# Fitting a helical minibinder to an archaeal exosome subunit

How do you cover a protein surface where greasy side chains lie right beside charged ones? Burying the greasy groups releases water, which is usually favorable, but burying a charge is costly unless it finds a partner. That was the problem posed by this site, a set of strands bordered by loops and a helix, on an exosome subunit from unclassified Methanosarcinaceae. Every structure and every effect on binding described here was predicted by computer, not measured.

The target sequence: MIHYIHFRVITHATEDLSGVLAALDFFLLPCLSPKDNLSELVETISVEGHFGNPMSVTTAELKRNSSCMKFSKLFQENITEEDRELLRSQMPERLDDDLNFYMRFSKQDAALGRLRLTDSSDAIFVKIKIETYPKCWEKAGLIVEELFG

The starting binder, 67 residues long: SSFIEEFIRDIDDDEMLIQAFSVLFELRERLAEEAERGDGSRSSIRDVWRLEELMDVVVELLARRRA

Predicted complex (target, then binder):
Amino acid sequence: MIHYIHFRVITHATEDLSGVLAALDFFLLPCLSPKDNLSELVETISVEGHFGNPMSVTTAELKRNSSCMKFSKLFQENITEEDRELLRSQMPERLDDDLNFYMRFSKQDAALGRLRLTDSSDAIFVKIKIETYPKCWEKAGLIVEELFG
Amino acid sequence: SSFIEEFIRDIDDDEMLIQAFSVLFELRERLAEEAERGDGSRSSIRDVWRLEELMDVVVELLARRRA
């Protein structure tokens, strides 16, 4: 079972925070119920370096089973066949011993309503936490493969 | 968890946490570039994800201290 889904995105000093948050909204808005308050799900902190090179880090979590199911629908409806095949081939490297499954998606494509994997450093980081009883990497892998459809 | 994660969780200074985030970010960037360029070994790829996790630990700690 998917336990929760965690998102992190970095806003660099040269970027507009509202534009980066719009890219994150591509992932979050379809997963919310009418009761959800988006601003309560999202947290932004400043990470300012010694020489004043500011970055902001924005995180969000989807913790309800219904929200995680809506994410699965968003993913299956928007993932390209190329990216789906890539994720299947890379599943063993992306699923760790703590049953976290890792993906990174293009900020620019998300802002345009597209779901595209990226190797770019400038990405939306997604971690899917999986729970199995007992803890089993192989069973978690099957759950991740169901996400791929 | 790793020894590195335990070390980070013992940091109680905001400036040190910010420095840790910057170092982790730069290390992740270098390791990801090496993985793309070179051999794409499974160990290197997992290390990239491990660095992402450590960055999240630092973010969590900074958020708690500023709450």

The binder met the target with its second and third helices. From helix 2, I18, F21 and F25 covered a patch including target I10, V47 and M55. From helix 3, W49 lay against target Y102 and F125, while E52, E53 and D56 faced target R8, R104 and K127.

In each round, a script made one or more swaps in the parent sequence, meaning the best design so far. Swaps were carried forward only when the result outranked that parent.

## The middle of the interface

Round 1 tried W49R, and predicted affinity fell sharply. The binder's tryptophan had packed against target R94, Y102, M103, R104 and F125. Arginine kept Y102, reached D96 and hydrogen-bonded to the backbone of target E93, but gave up the rest, and binder E53 lost its salt bridge to target K127. A thin, flexible chain was probably a poor substitute for a broad ring here.

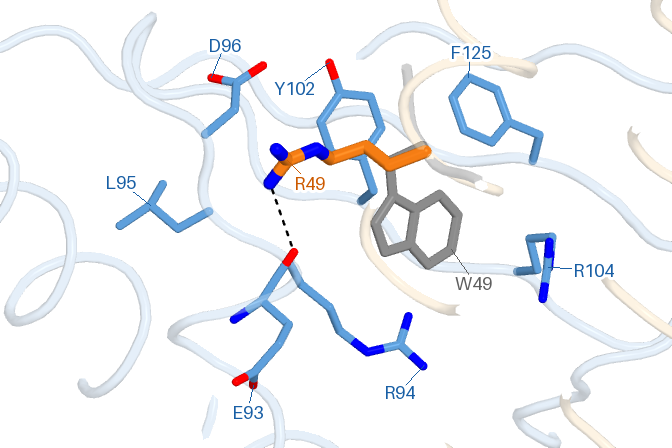
W49R, with the old side chain in gray, the new one in orange and target residues, including R94, Y102, R104 and F125, in blue. Throughout, dashed lines are the polar contacts of just the one model drawn; the text follows the consensus of the predictions, so the two can differ.

Round 2 combined F21W, E36F and A63S, and predicted affinity held about level. On the binder, W21 kept the phenylalanine's partners and added target I10, F36 replaced an acid that sat close to the acidic target D119, and S63 hydrogen-bonded to target E43. Some packing was lost elsewhere, including binder I18 against target V47, so gains and losses may have cancelled.

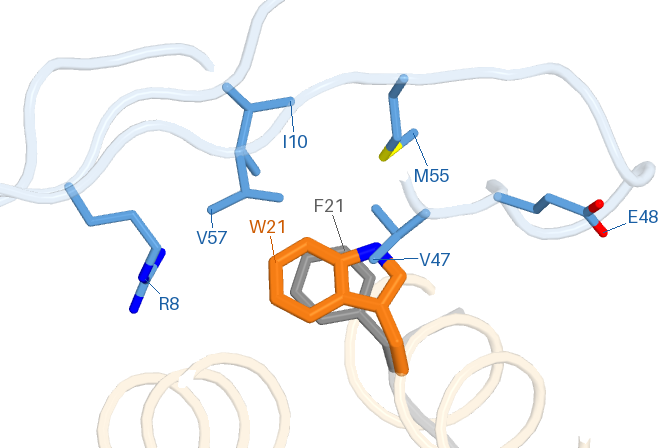
F21W beside target I10, V47, M55 and V57.

In round 3, F21G, R42Y and E53A together were predicted to be severely damaging. No reliable pose emerged, so we can only consider what was removed: a ring on target V47, M55 and V57, and salt bridges to target E93 and K127. Glycine also tends to destabilize helices. Any of these could have contributed.

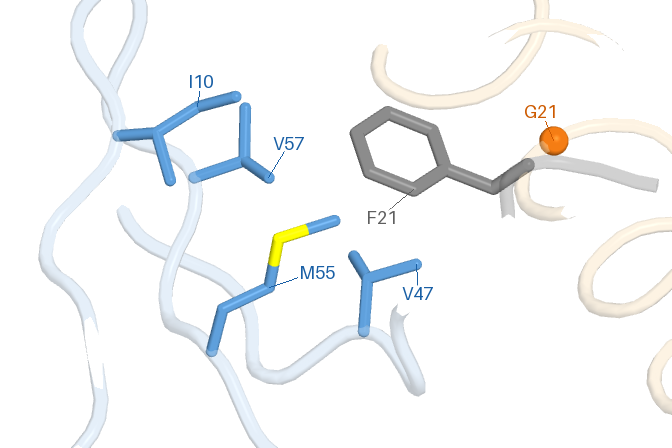
F21G with target I10, V47, M55 and V57.

With W49V and E52I in round 4, the modelled interface deteriorated badly, and the binder's placement became uncertain. Valine could hardly span the surface that tryptophan had covered, and isoleucine could not replace the glutamate's salt bridges to target R8 and R104. Both losses were plausible causes.

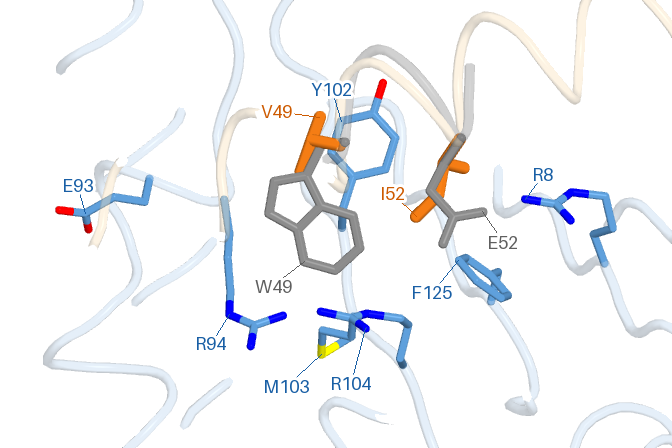
W49V and E52I near target R8, Y102, R104 and F125.

Round 5 brought R42A, E53D and D56E, and predicted affinity dropped steeply. Again there was no trustworthy pose. The two acid swaps preserved charge but altered reach, shortening the side chain that met target Y102 and K127 and lengthening the one that met target H6 and R8. Hydrogen bonds are sensitive to such shifts, although the alanine also removed a salt bridge to target E93.

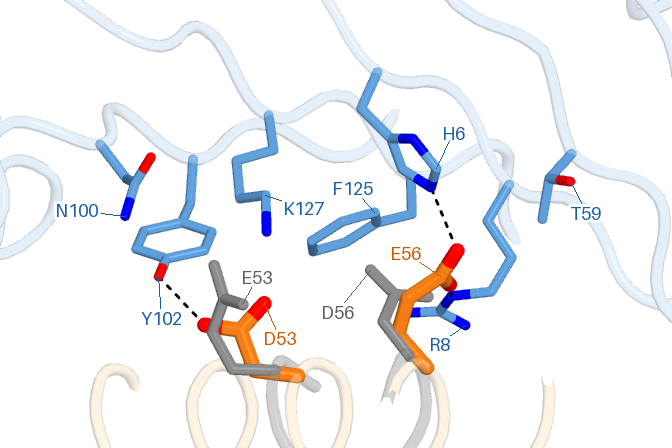
D56E and E53D among target H6, R8, Y102 and K127.

Round 6 paired E36L with E52Y, which was predicted to be very damaging. The model could not settle on a bound arrangement. Leucine removed a possible repulsion from target D119, but tyrosine took away the acid serving target R8 and R104. Since binder position 36 had accepted a hydrophobic residue in round 2, suspicion leaned toward E52Y.

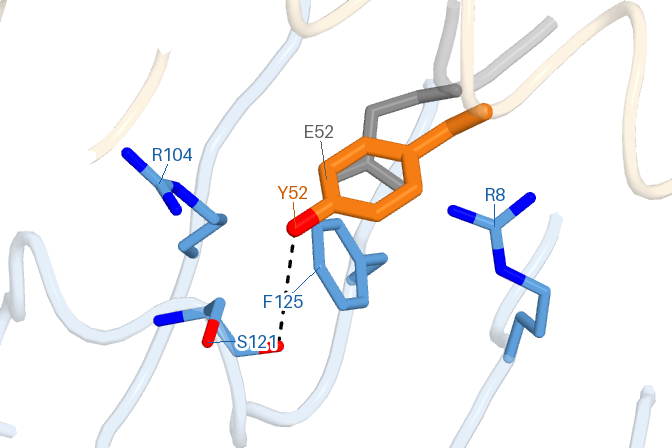
E52Y with target R8, R104, S121 and F125.

## The C-terminal end of helix 3

Round 7 tested A63L alone, and it was predicted to be tolerated. The binder's alanine had only grazed target E43 and I45, whereas leucine rested against both. Meanwhile, binder R66 lost its hydrogen bond to the backbone of target S46. Filling the space brought no net benefit.

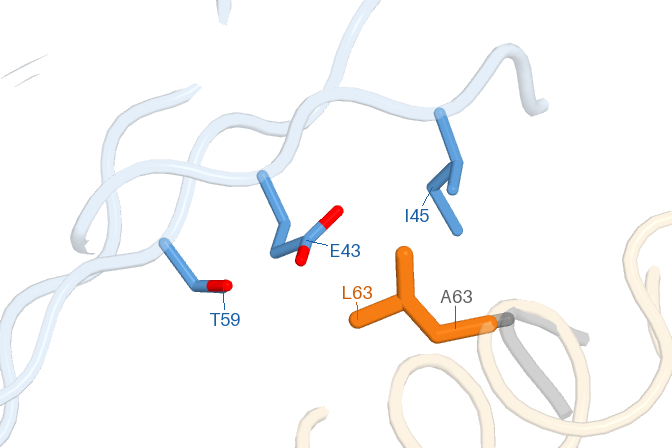
A63L next to target E43, I45 and T59.

The modelled interface deteriorated in round 8, with E36Y, R42Y and R66M. The tyrosines lay against target D119 and E93 respectively, and the methionine against target I45. Gone were the salt bridge to target E93 and the hydrogen bond to target S46. Removing two arginines from an already acidic binder may have mattered, but no single swap could be blamed.

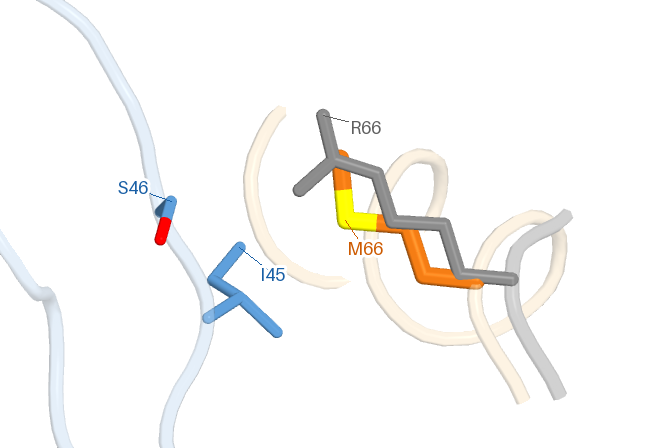
R66M beside target I45 and S46.

For round 9, the swaps were A63H and R66T, and predicted affinity fell. Histidine packed against target E43 and I45 and hydrogen-bonded to E43, but threonine made no lasting contact, and binder I18 and E29 also lost packing. The missing bond to target S46 was an incomplete explanation, because it had vanished in round 7 without a net penalty.

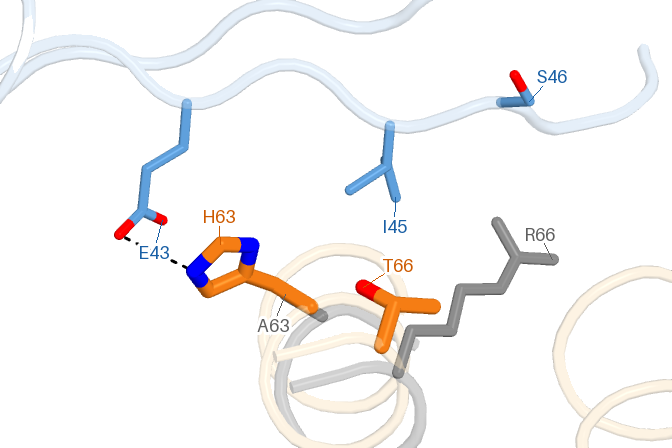
A63H and R66T with target E43, I45 and S46.

Round 10 made the single swap A63R, and predicted affinity rose. Like leucine, arginine packed against target E43 and I45, but it also formed a salt bridge with E43 and a hydrogen bond to target T59. The likely advantage was a hydrocarbon stem for the greasy neighbor combined with a positive tip for the acid. A63R entered the parent sequence.

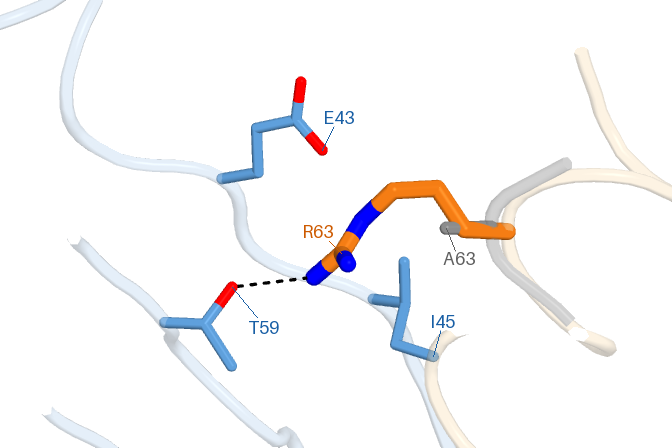
A63R with target E43, I45 and T59.

## The flanks of the site

In round 11, E15I with R42N was predicted to be damaging. Binder E15 had hydrogen-bonded to the backbone of target H50, and isoleucine found no stable partner. Asparagine at binder position 42 still touched target E93, as arginine had. The lost hydrogen bond or the lost positive charge might have been responsible.

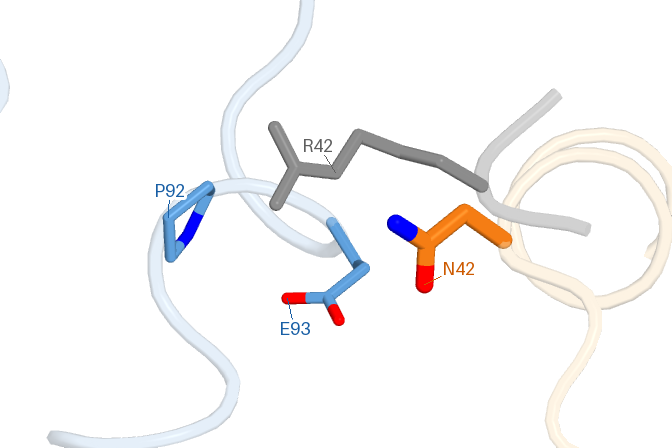
R42N beside target P92 and E93.

Round 12 introduced V59T, and the modelled interface deteriorated. Threonine has nearly the shape of valine and touched the same target residues, I45 and V57, so the contacts alone did not explain the result. Placing a hydroxyl against those greasy side chains may have carried a cost.

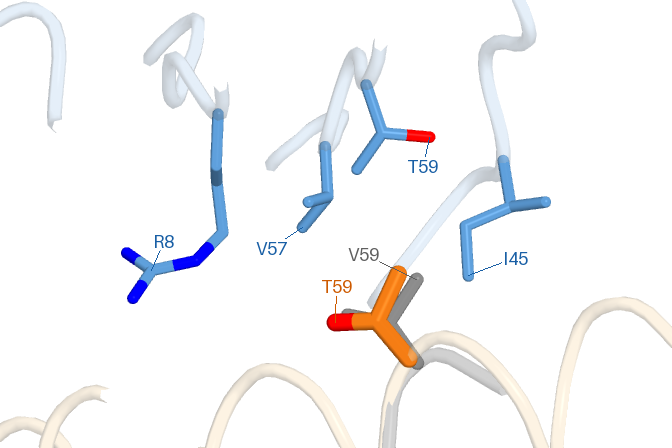
V59T with target R8, I45, V57 and T59.

Swapping the binder's own isoleucine in round 13, I45M, left predicted affinity essentially unchanged. Either side chain leaned on target E93, and a hydrogen bond appeared between binder E29 and target S121. This position seemed to accept a branched or an unbranched hydrophobic residue.

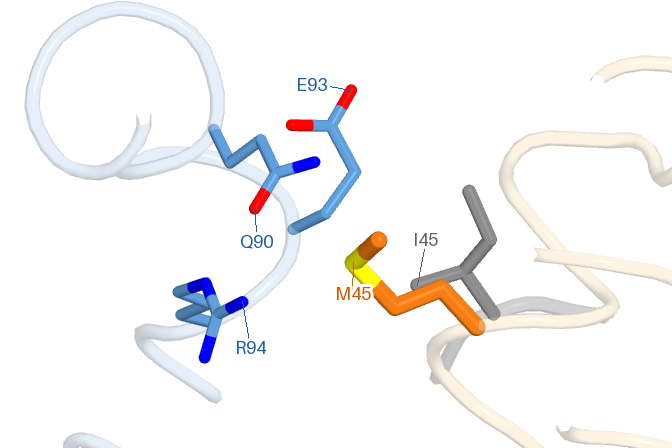
Binder I45M near target Q90, E93 and R94.

Round 14 tried R28Q and R46H, a pair predicted to be tolerated. Glutamine replaced a positive charge near target R104 with a hydrogen bond to it. Histidine touched target E93 but surrendered the arginine's salt bridge to target D97 and its hydrogen bond to the backbone of target P92. One change may have offset the other, and the parent sequence stood.

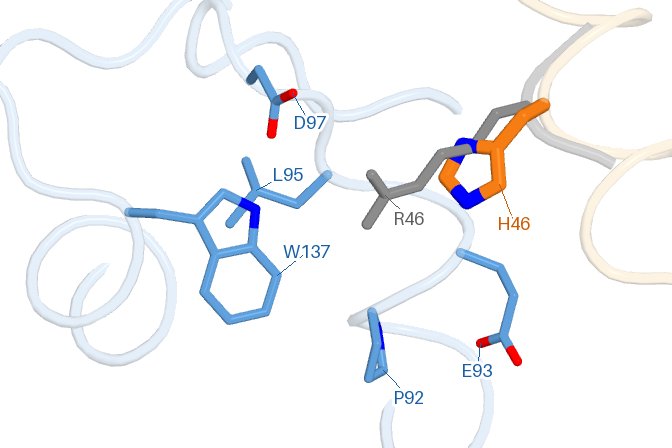
R46H with target P92, E93 and D97.

## Helix 2 and the target's loops

Round 15 combined S22N, R28L and A35L, and the modelled interface improved. Serine had scarcely reached the target, whereas asparagine hydrogen-bonded to the backbone of target E48 and packed against G49 and H50. Binder L28 removed the like charge beside target R104 and rested on target S121, while binder L35 just brushed target D119. Binder W49 also gained a hydrogen bond to the backbone of target E93. All three swaps were kept, with their individual shares unknown.

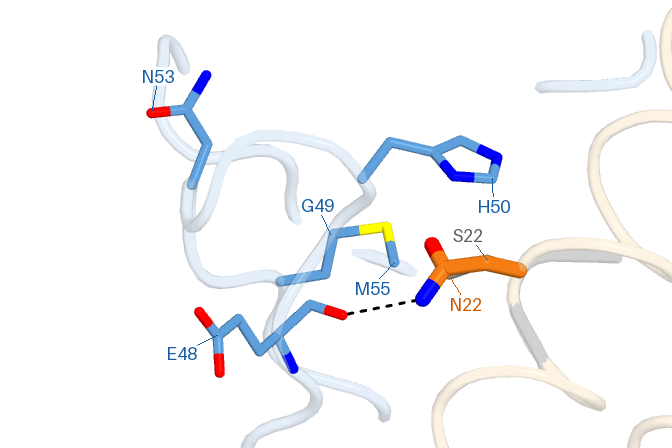
S22N beside target E48, G49 and H50.

In round 16, A32S with R42P was predicted to be advantageous. Serine retained the alanine's packing against target S121 and added a hydrogen bond to target R104. Proline still touched target E93, though the arginine's salt bridge to it and hydrogen bond to the backbone of target S89 were lost. Those bonds were apparently dispensable here, and proline may have fitted because it sat near the start of helix 3, where it disrupts little. The pair joined the parent sequence, sharing the credit.

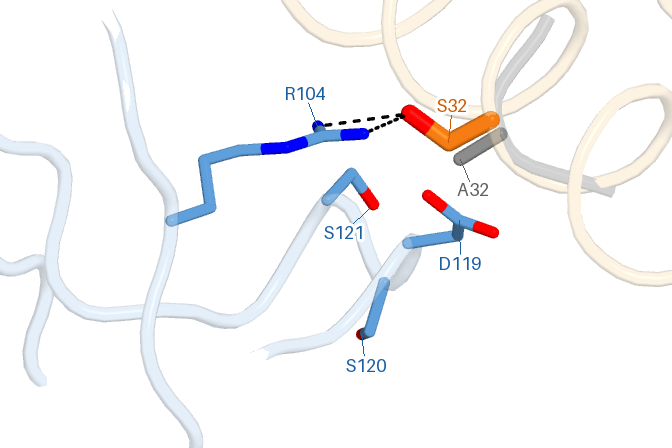
A32S with target R104, D119, S120 and S121.

## Along helix 3 and around target R8

Round 17 revisited the binder swaps I45M and V59T together, and predicted affinity barely moved. Methionine now spread over target Q90 and R94 as well as E93, threonine kept the valine's partners, and binder M55 lost contact with target R8. The broader packing may have compensated for the hydroxyl, but the parent sequence had also changed since round 12. Neither swap was retained.

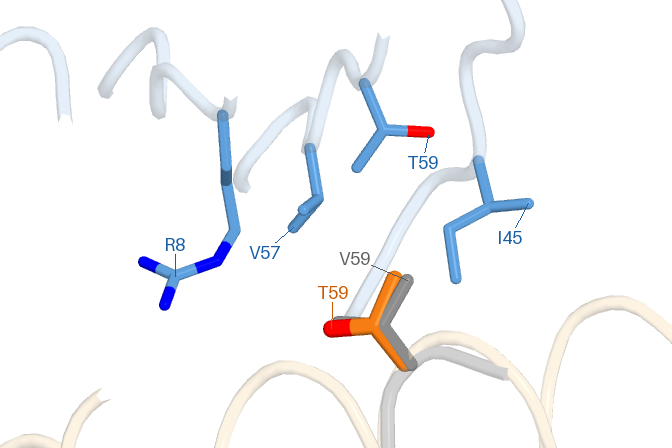
V59T among target R8, I45, V57 and T59.

Predicted affinity fell with E52W in round 18. The tryptophan packed widely, against target H6, R8, Y102, F125 and K127, and the backbone hydrogen bond to R8 survived. However, the salt bridges to target R8 and R104 disappeared. This single swap suggested that charge pairing was worth more here than extra packing, in line with rounds 4 and 6.

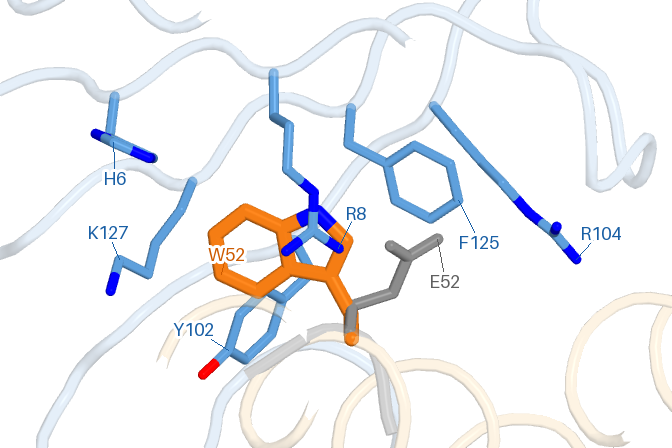
E52W with target H6, R8, Y102, R104, F125 and K127.

Round 19 changed the binder's methionine, M55L, and the modelled interface was much the same. Leucine lay against target R8 just as methionine had, so either seemed able to supply that nonpolar contact.

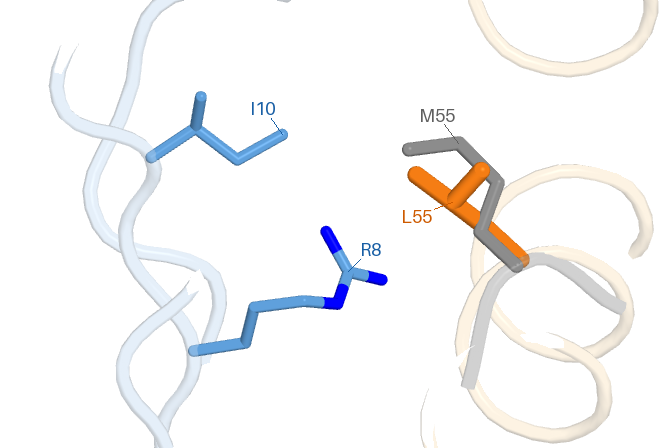
Binder M55L beside target R8 and I10.

## What this target wants from a binder

The best design came from round 16 and carried S22N, R28L, A32S, A35L, R42P and A63R. Its modelled interface was confident, and its predicted affinity was far above that of the starting binder.

The final sequence: SSFIEEFIRDIDDDEMLIQAFNVLFELLERLSEELERGDGSPSSIRDVWRLEELMDVVVELLRRRRA

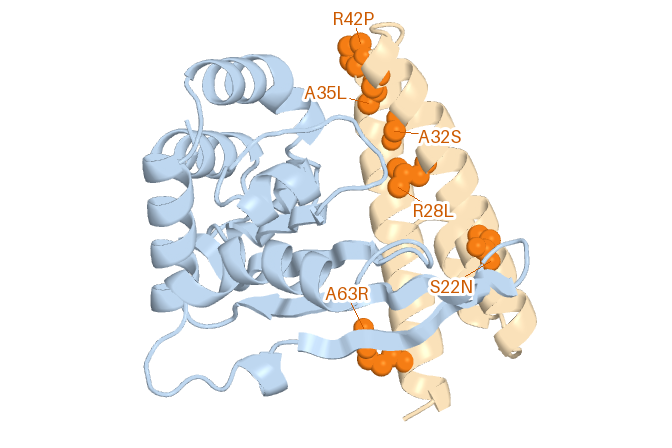
The final complex, with the target in pale blue, the binder in pale orange and side chains that differ from the start as orange spheres.

At the center, the predictions favored a broad aromatic residue at binder position 49 and a glutamate at 52, paired with target R8 and R104. Binder E53 and D56 completed that acidic face, though neither was tested alone. On the greasy patch, the predictions were compatible with either phenylalanine or tryptophan at binder position 21, and leaned toward valine at 59.

At the edges, they favored arginine at binder position 63, spanning target I45 and E43. They also favored, as groups, binder N22, L28 and L35, and then S32 and P42, which together added hydrogen bonds and removed a positive charge from beside target R104. Binder positions 45 and 55 each accepted another hydrophobic residue.

The predictions argued against giving up the ring of W49, trading the charge of E52 for bulk, or stripping several established contacts at once. On this mixed surface, touching more of the target was not enough, and the side chains that fared well generally matched the chemistry of their neighbors.